Student: The target is competence protein ComA: MTTERMPVGQFPGFLGIESVAIDDDKVVAELPIRGEHFAPNGFVHAAVLVGLADTLCGYGCLASLPEGATGFTTVELKTNFLGAAREGTLTATAVPVHRGRSTQLWDATVTAADGRTVAVFRCTQLVLWPRG

The starting nanobody, numbered sequentially along its chain, is: QVQLVESGGGMVQPGGSLRLSCAASGFFIVFFGMSWVRRAPGKGPEWVSTIRPLLGKTSYAESVEGRFTISRDNAKNTLYLQMNSLKPEDTALYYCAKEDVYDEDKEYDYWGQGTQVTVSS

Modelled complex:
């Protein structure tokens, strides 16, 4: 697994995603919970969990692009929320389900500090190719 | 707003070495394919080397493999080309180029102005 310093000022940096570890088959990262992450109901906002999971799946897809491909765009994502997150550090793990020439499918799991799974996530990315 | 500025070119004898730099602004190079492309006098562009997003897997044209090394410094947002064992055939204007993600008709959406490498011939 390779750890690189990620740039600040982008959406992942805004969320506070850190400790990113990437290889061909897995992306892992952490998100320390802070006040700005909360929904008015006192739980971490569902969109924060989506943002964490989607970011990792995007990194996985980028790192796994077939030779000649230039990028990707997200076609669909879905999250099932299985528990509330309130405190501590979230951990997310993204793994590939399918890596084709035209599409990739990635799963992610978000885990609370006590080890409970709070979200499961799947996305489909369209792989982008130059014509020339 | 996107800008690529190459530097480090110059004159060198055959067998010598140079290191080219490409300072990038307006985007983060770690998230894109980045390439070196060269144009020799009277010739069209020739792909030299690419470094891929994130894990930084590299590829090289057969003519330079083993002699040239592409790298990047993500903290400085700078791409490099270390050129060793230079030959007169390497004489060219060297460009740093950013891969185009969305325009199917272009491999690259931004280029620098280039830096001249001249190997004494």
């Amino acid at each position: 697994m390779t750890t690189e310093r990620m740039p600040v000022g982008q959406f992942p940096g805004f969320l506070g995603i850190e400790s990113v570890a990437i290889d061909d088959d897995k992306v892992v990262a952490e998100l320390p919970i802070r006040g700005e992450h909360f929904a008015p109901n006192g739980f971490v906002h569902a969109a924060v969990l989506v943002g964490l999971a989607d970011t990792l799946c995007g990194y996985g897809c980028l790192a796994s692009l077939p030779e000649g491909a230039t990028g990707f765009t997200t076609v669909e994502l879905k999250t099932n929320f299985l528990g509330a997150a309130r405190e501590g550090t979230l951990t997310a793990t993204a793994v590939p389900v399918h890596r084709g020439r035209s599409t990739q499918l990635w799963d992610a799991t978000v885990t609370a500090a006590d080890g409970r799974t709070v979200a499961v996530f799947r996305c489909t990315q369209l792989v982008l190719w130059p014509r020339g | 707003q996107v800008q690529l500025v190459e530097s480090g070119g110059g004159m060198v004898q055959p067998g010598g070495s140079l290191r080219l730099s490409c300072a990038a602004s307006g985007f983060f190079i770690v998230f894109f394919g980045m390439s070196w492309v060269r144009r020799a006098p009277g010739k069209g562009p020739e792909w030299v080397s690419t470094i891929r997003p994130l894990l930084g897997k590299t590829s090289y044209a057969e003519s330079v493999e083993g002699r040239f090394t592409i790298s990047r410094d993500n903290a400085k947002n700078t791409l490099y080309l270390q050129m060793n064992s230079l030959k007169p055939e390497d004489t060219a204007l060297y460009y740093c180029a950013k891969e185009d993600v969305y325009d199917e008709d272009k491999e690259y959406d931004y280029w620098g102005q280039g830096t001249q490498v001249t190997v004494s011939s």

Tutor: Every structure and binding outcome here is computed rather than measured.

Student: The first round makes L54->R and E99->R. In CDR2, L54 rests against target M6, Y59, L62 and A63, while E99 in CDR3 grazes target A69 and T70. Do these replacements make the binder stickier?

Tutor: No, it is predicted to be less sticky, so the start remains the running best. The variant has no reliable pose, but a charged arginine plausibly suits leucine's hydrophobic patch poorly.

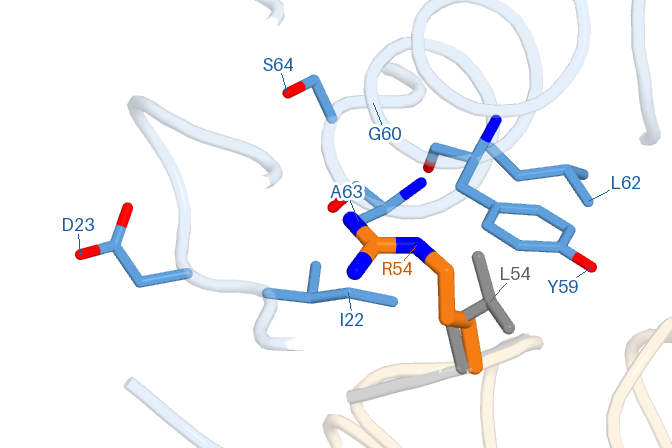
L54->R, laid onto the earlier pose near target I22, Y59, L62 and A63, with the old side chain gray, the new one orange and the target's residues blue. The close-ups each come from a single predicted structure, whose polar contacts are dashed; a bond that most other predictions lack is treated as absent in the text.

Student: Binder V30, in CDR1, touches target P7, and binder L55 lies against target I22, D23, D24 and A63. Are V30->P and L55->W tolerated without loss of affinity?

Tutor: No, much predicted affinity is lost, and neither is kept. The new contacts are uncertain. Proline may distort CDR1, or tryptophan may be too bulky.

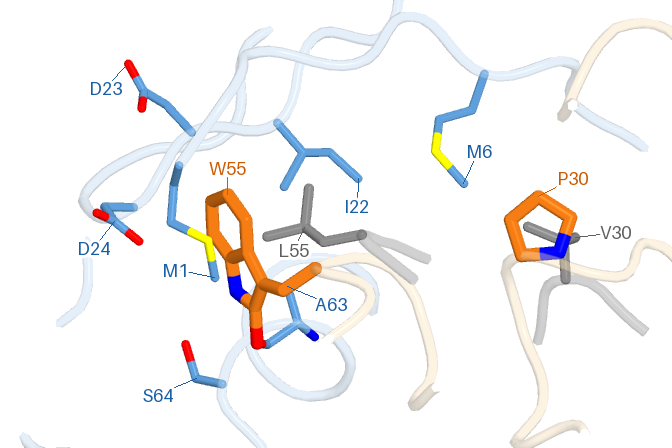
L55->W and V30->P, with target M6, I22, D23, D24 and A63.

Student: Next come R52->T and L55->D. Binder R52 hydrogen-bonds to the backbone of target L65 and P66, and L55 sits as before. How does this variant compare with the running best?

Tutor: It is predicted to bind far more weakly and is dropped. No dependable pose emerges, though threonine is probably too short for those bonds, and aspartate could repel target D23 and D24.

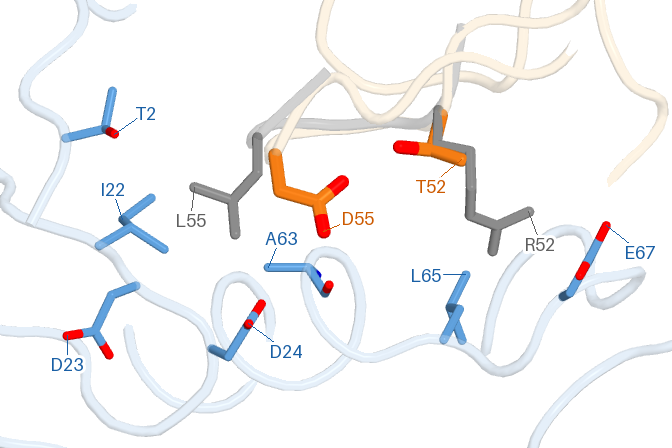
L55->D and R52->T, laid onto the earlier pose near target D23, D24, A63 and L65.

Student: Binder E104 lies against target R131, forming a salt bridge and a backbone-to-backbone hydrogen bond. Is E104->L, together with R52->G, a help, a hindrance or neither?

Tutor: A predicted hindrance, so the start stays. The variant cannot be placed with confidence, but losing two side chains that make polar contacts is a likely cost.

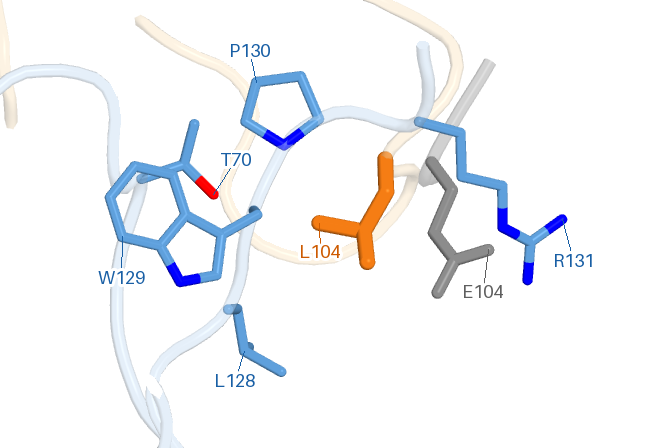
E104->L beside target L128, W129, P130 and R131.

Student: What would you anticipate from E104->D, at that same salt bridge, with K106->Y, where the lysine has no steady target contact?

Tutor: A decline in computed binding, and both are set aside. Aspartate keeps the charge with less reach, but no trustworthy pose is available to explain the result.

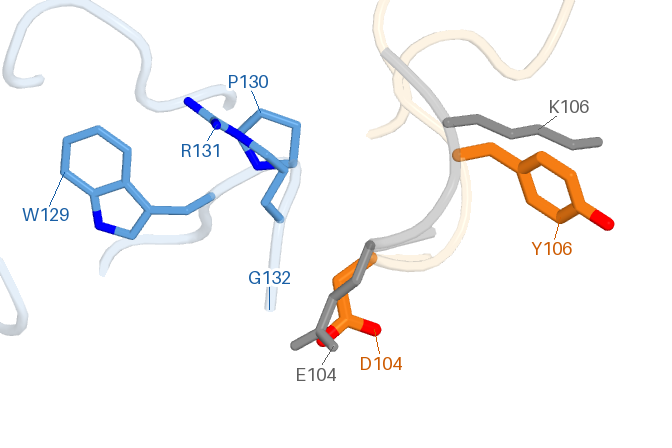
E104->D and K106->Y near target W129, P130, R131 and G132.

Student: In CDR1, F28 leans on target P7 and Q10. Does F28->P, with L54->Y at the hydrophobic patch, make the binder stickier?

Tutor: No, far less sticky by prediction, so neither carries forward. The pose is unresolved. Proline removes an aromatic face, and tyrosine may crowd the target's helix.

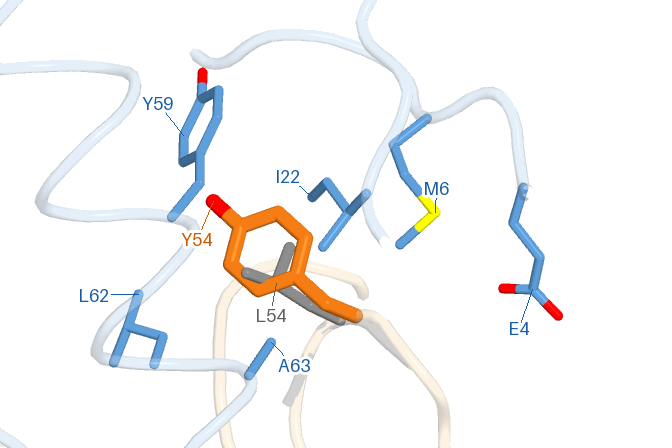
L54->Y among target M6, I22, Y59, L62 and A63.

Student: Are V30->I, beside target P7, and E104->Q, beside target R131, tolerated without loss of affinity?

Tutor: Yes, and predicted affinity even improves, making this the running best. Binder I30 still touches P7, and Q104 keeps the packing and backbone bond with R131 without the salt bridge. Framework R72 and N74 lose their bonds to target E4. The charge at 104 seems dispensable, though either replacement could supply the gain.

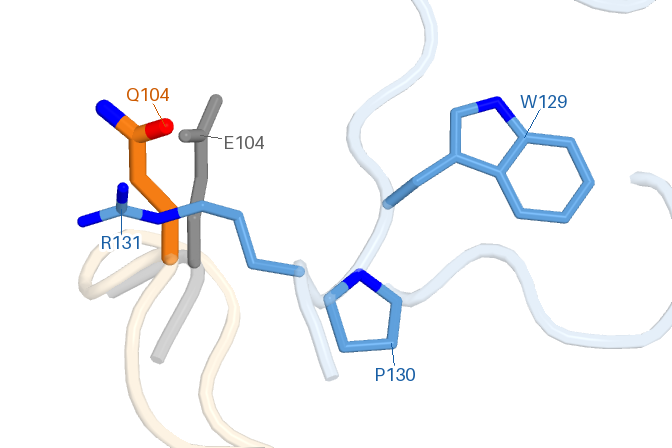
E104->Q beside target W129, P130 and R131.

Student: The backbone of binder D100 hydrogen-bonds to target T70, while binder V101 brushes target T70, G71 and L128. Describe how D100->S with V101->G compares with the running best.

Tutor: It is modelled to bind more tightly, and both are kept. The backbone bond to T70 now comes from G101, with S100 only grazing it. Binder Y102 gains contact with target T73, and binder E107 with target P130. Glycine's flexibility or the removed charge may let CDR3 settle closer.

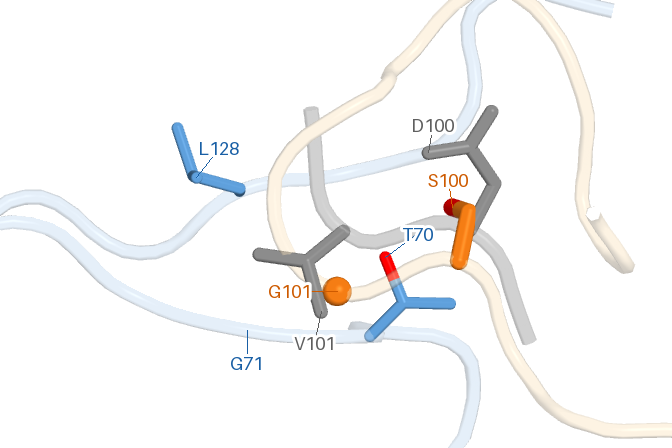
V101->G and D100->S near target T70, G71 and L128.

Student: Binder Q104 now lies along target L128, W129 and R131, bonding to the backbones of the last two. What is your verdict on Q104->L, with F28->E at the contact with target P7 and Q10?

Tutor: A hindrance to predicted binding, so neither stays. L104 keeps the packing and the R131 bond but loses the W129 bond, which probably needs glutamine's amide. E28 loses Q10, so both could contribute.

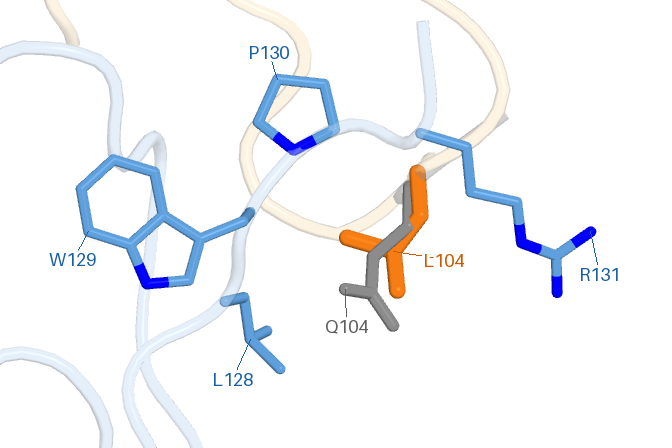
Q104->L against target L128, W129, P130 and R131.

Student: Binder L54 currently touches target M6, I22, Y59, L62 and A63, and binder E107 touches target P130. What would you expect from L54->I with E107->L?

Tutor: A predicted improvement, which becomes the running best. I54 keeps all those partners except M6, L107 stays on P130, and binder P53 loses target L62. The contacts alone don't explain the gain, although leucine may suit proline's nonpolar ring better than glutamate does.

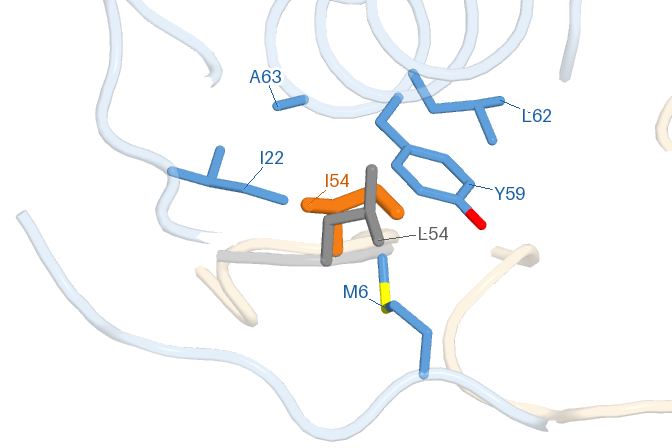
L54->I among target M6, I22, Y59, L62 and A63.

Student: Does F28->D, beside target P7 and Q10, with I54->L in that hydrophobic patch, make the binder stickier?

Tutor: No, it is computed to be far less sticky and is discarded. D28 loses Q10, while L54 keeps isoleucine's partners. Binder P53 regains target L62, and binder N74 its bond to target E4. Since leucine serves at 54 in earlier running bests, I suspect the lost ring, but the effects aren't separated.

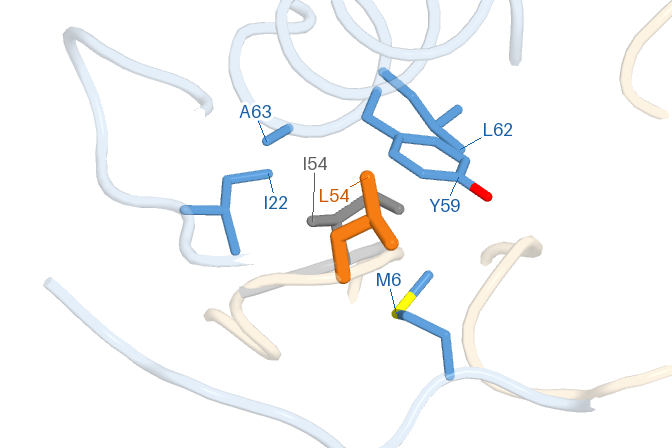
I54->L among target M6, I22, Y59, L62 and A63.

Student: Binder K57 forms a salt bridge with target D24. Is K57->M tolerated alongside Q104->V, where glutamine bonds to target W129 and R131?

Tutor: No, predicted affinity is lost, and the running best stands. M57 has no steady contact, and V104 loses the W129 bond and the packing on R131, though its backbone bond survives. Nonpolar side chains apparently cannot make up for these polar links.

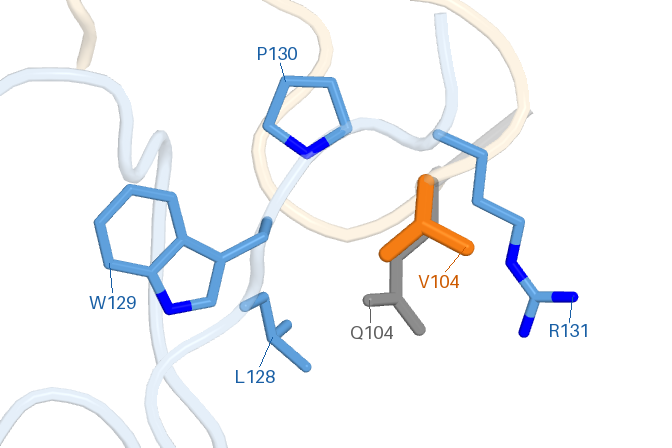
Q104->V beside target L128, W129, P130 and R131.

Student: Binder G101 bonds to target T70, and binder D105 forms a salt bridge with target R131. How does G101->Y with D105->I compare?

Tutor: It binds more weakly in the prediction and isn't kept. Y101 meets target G71, F72 and L128 and bonds to the F72 backbone, while binder S100 takes over the T70 bond. However, I105 merely skims target G132, and binder Q104 loses its L128 contact and W129 bond. Those losses and the missing salt bridge seem to outweigh the gains.

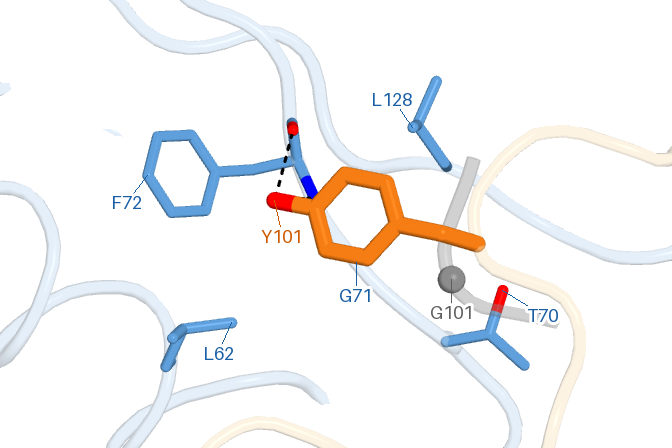
G101->Y near target T70, G71, F72 and L128.

Student: Binder F28 still rests on target P7 and Q10, and binder L55 on target I22, D23, D24 and A63. Is F28->Y with L55->M a help, a hindrance or neither?

Tutor: A computed hindrance, so both are dropped. Y28 adds a hydrogen bond to the backbone of target V8, and binder Q104 adds one to target R131. But M55 loses D23 and D24, binder K57 loses its salt bridge, and binder I30 leaves target M6. Leucine's branched shape may help seat CDR2.

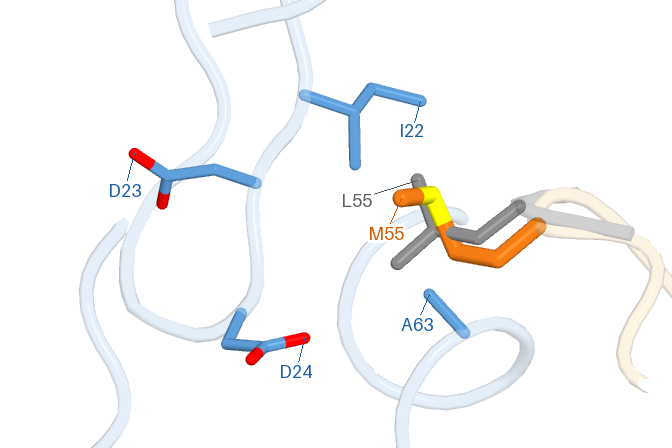
L55->M beside target I22, D23, D24 and A63.

Student: What would you anticipate from F28->E, at that same site, with G101->L, where glycine bonds to target T70?

Tutor: A large predicted decline, leaving the running best unchanged. E28 holds only target P7. L101 touches target G71 and L128, the T70 bond shifts to binder S100, and binder Q104 loses L128. Bulk at 101 may disturb CDR3, compounding the loss of the ring.

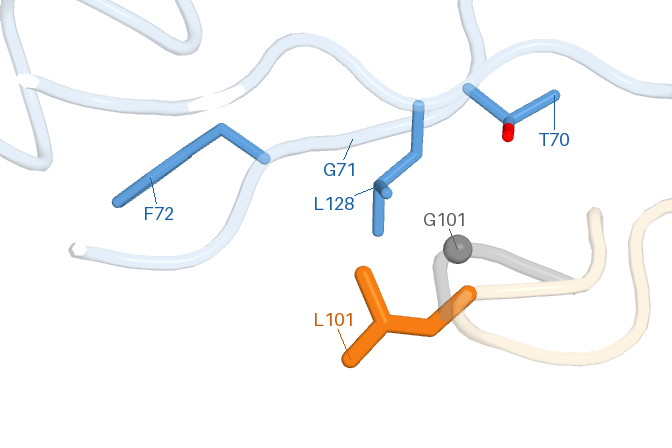
G101->L near target T70, G71, F72 and L128.

Student: Binder F31 nestles among target M6, P7, Y59 and L62, sharing the last two with binder I54. Do F31->M and I54->L make the binder stickier?

Tutor: No, it is predicted to be much less sticky, and neither is retained. M31 keeps only Y59, and binder I30 loses M6, although L54 reaches M6 and binder P53 regains L62. Flexible methionine probably cannot fill the space as a broad ring does.

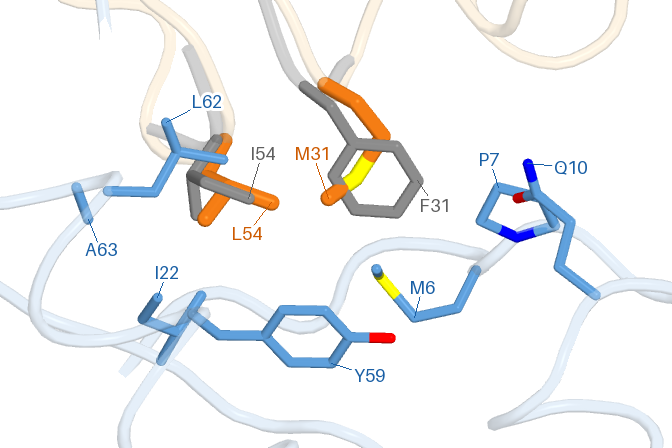
I54->L and F31->M, with target M6, P7, I22, Y59 and L62.

Student: Binder R52 now bonds to the backbone of target L65. Is R52->I tolerated together with F28->M, beside target P7 and Q10?

Tutor: No, modelled affinity falls sharply, so the running best holds. M28 loses Q10, and I52 only grazes target A63, while binder I54 gains target M6. Isoleucine's side chain cannot donate a hydrogen bond, which likely adds to the cost of thinner CDR1 packing.

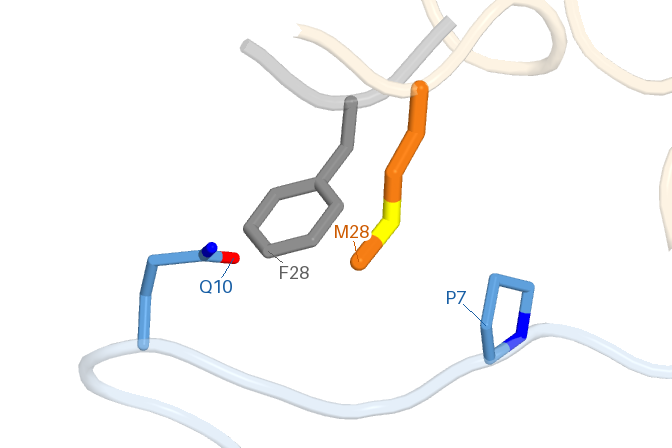
F28->M beside target P7 and Q10.

Student: Describe how the variant with K57->A and G101->E binds, given that the old residues bond to target D24 and T70 respectively.

Tutor: Far more weakly than the running best, by prediction, so it is dropped. A57 loses the salt bridge, and E101 just brushes target T70, F72 and L128. Binder S100 again takes the T70 bond, and binder Q104 loses L128. Glutamate seems to unsettle the loop while offering little in return.

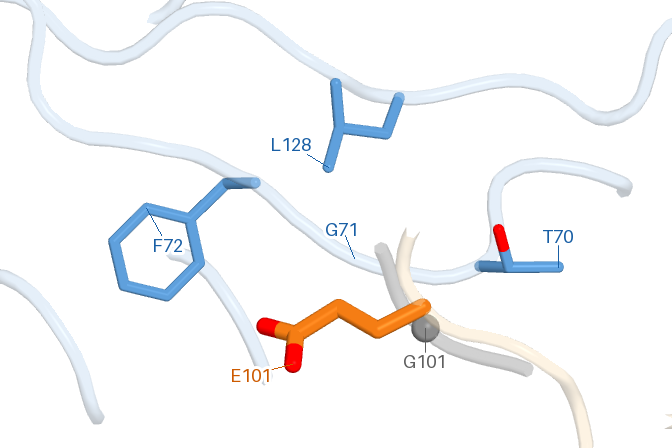
G101->E near target T70, G71, F72 and L128.

Student: Which design is best overall?

Tutor: The one carrying V30->I, L54->I, D100->S, V101->G, E104->Q and E107->L. It has a confidently modelled interface and is predicted to bind far better than the start: QVQLVESGGGMVQPGGSLRLSCAASGFFIIFFGMSWVRRAPGKGPEWVSTIRPILGKTSYAESVEGRFTISRDNAKNTLYLQMNSLKPEDTALYYCAKESGYDQDKLYDYWGQGTQVTVSS

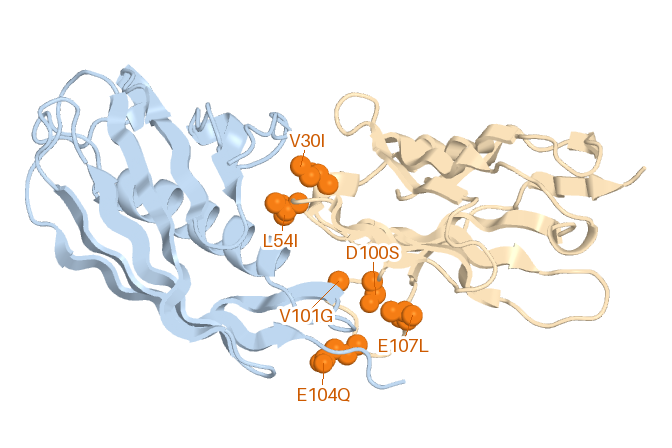
The whole final complex, with the target pale blue, the binder pale orange and the side chains that differ from the start as orange spheres.

Student: What does this target want from a binder?

Tutor: In CDR1, the predictions favor phenylalanines at 28 and 31 with isoleucine at 30, together covering target M6, P7, Q10, Y59 and L62. In CDR2 they favor branched hydrophobic residues at 54 and 55 against target I22 and the helix, flanked by arginine at 52 for the target's L65 backbone and lysine at 57 for its D24.

In CDR3 they favor serine and glycine at 100 and 101 beside target T70, and tyrosine at 102 on target F72, T73 and L128. Glutamine at 104, aspartate at 105 and leucine at 107 engage the target's stretch from L128 to R131.

They disfavor losing either CDR1 ring, putting charges or large rings at 54 or 55, enlarging 101, and removing the polar side chains at 52, 57, 104 or 105. Because the replacements come in pairs, each single-position preference remains an inference.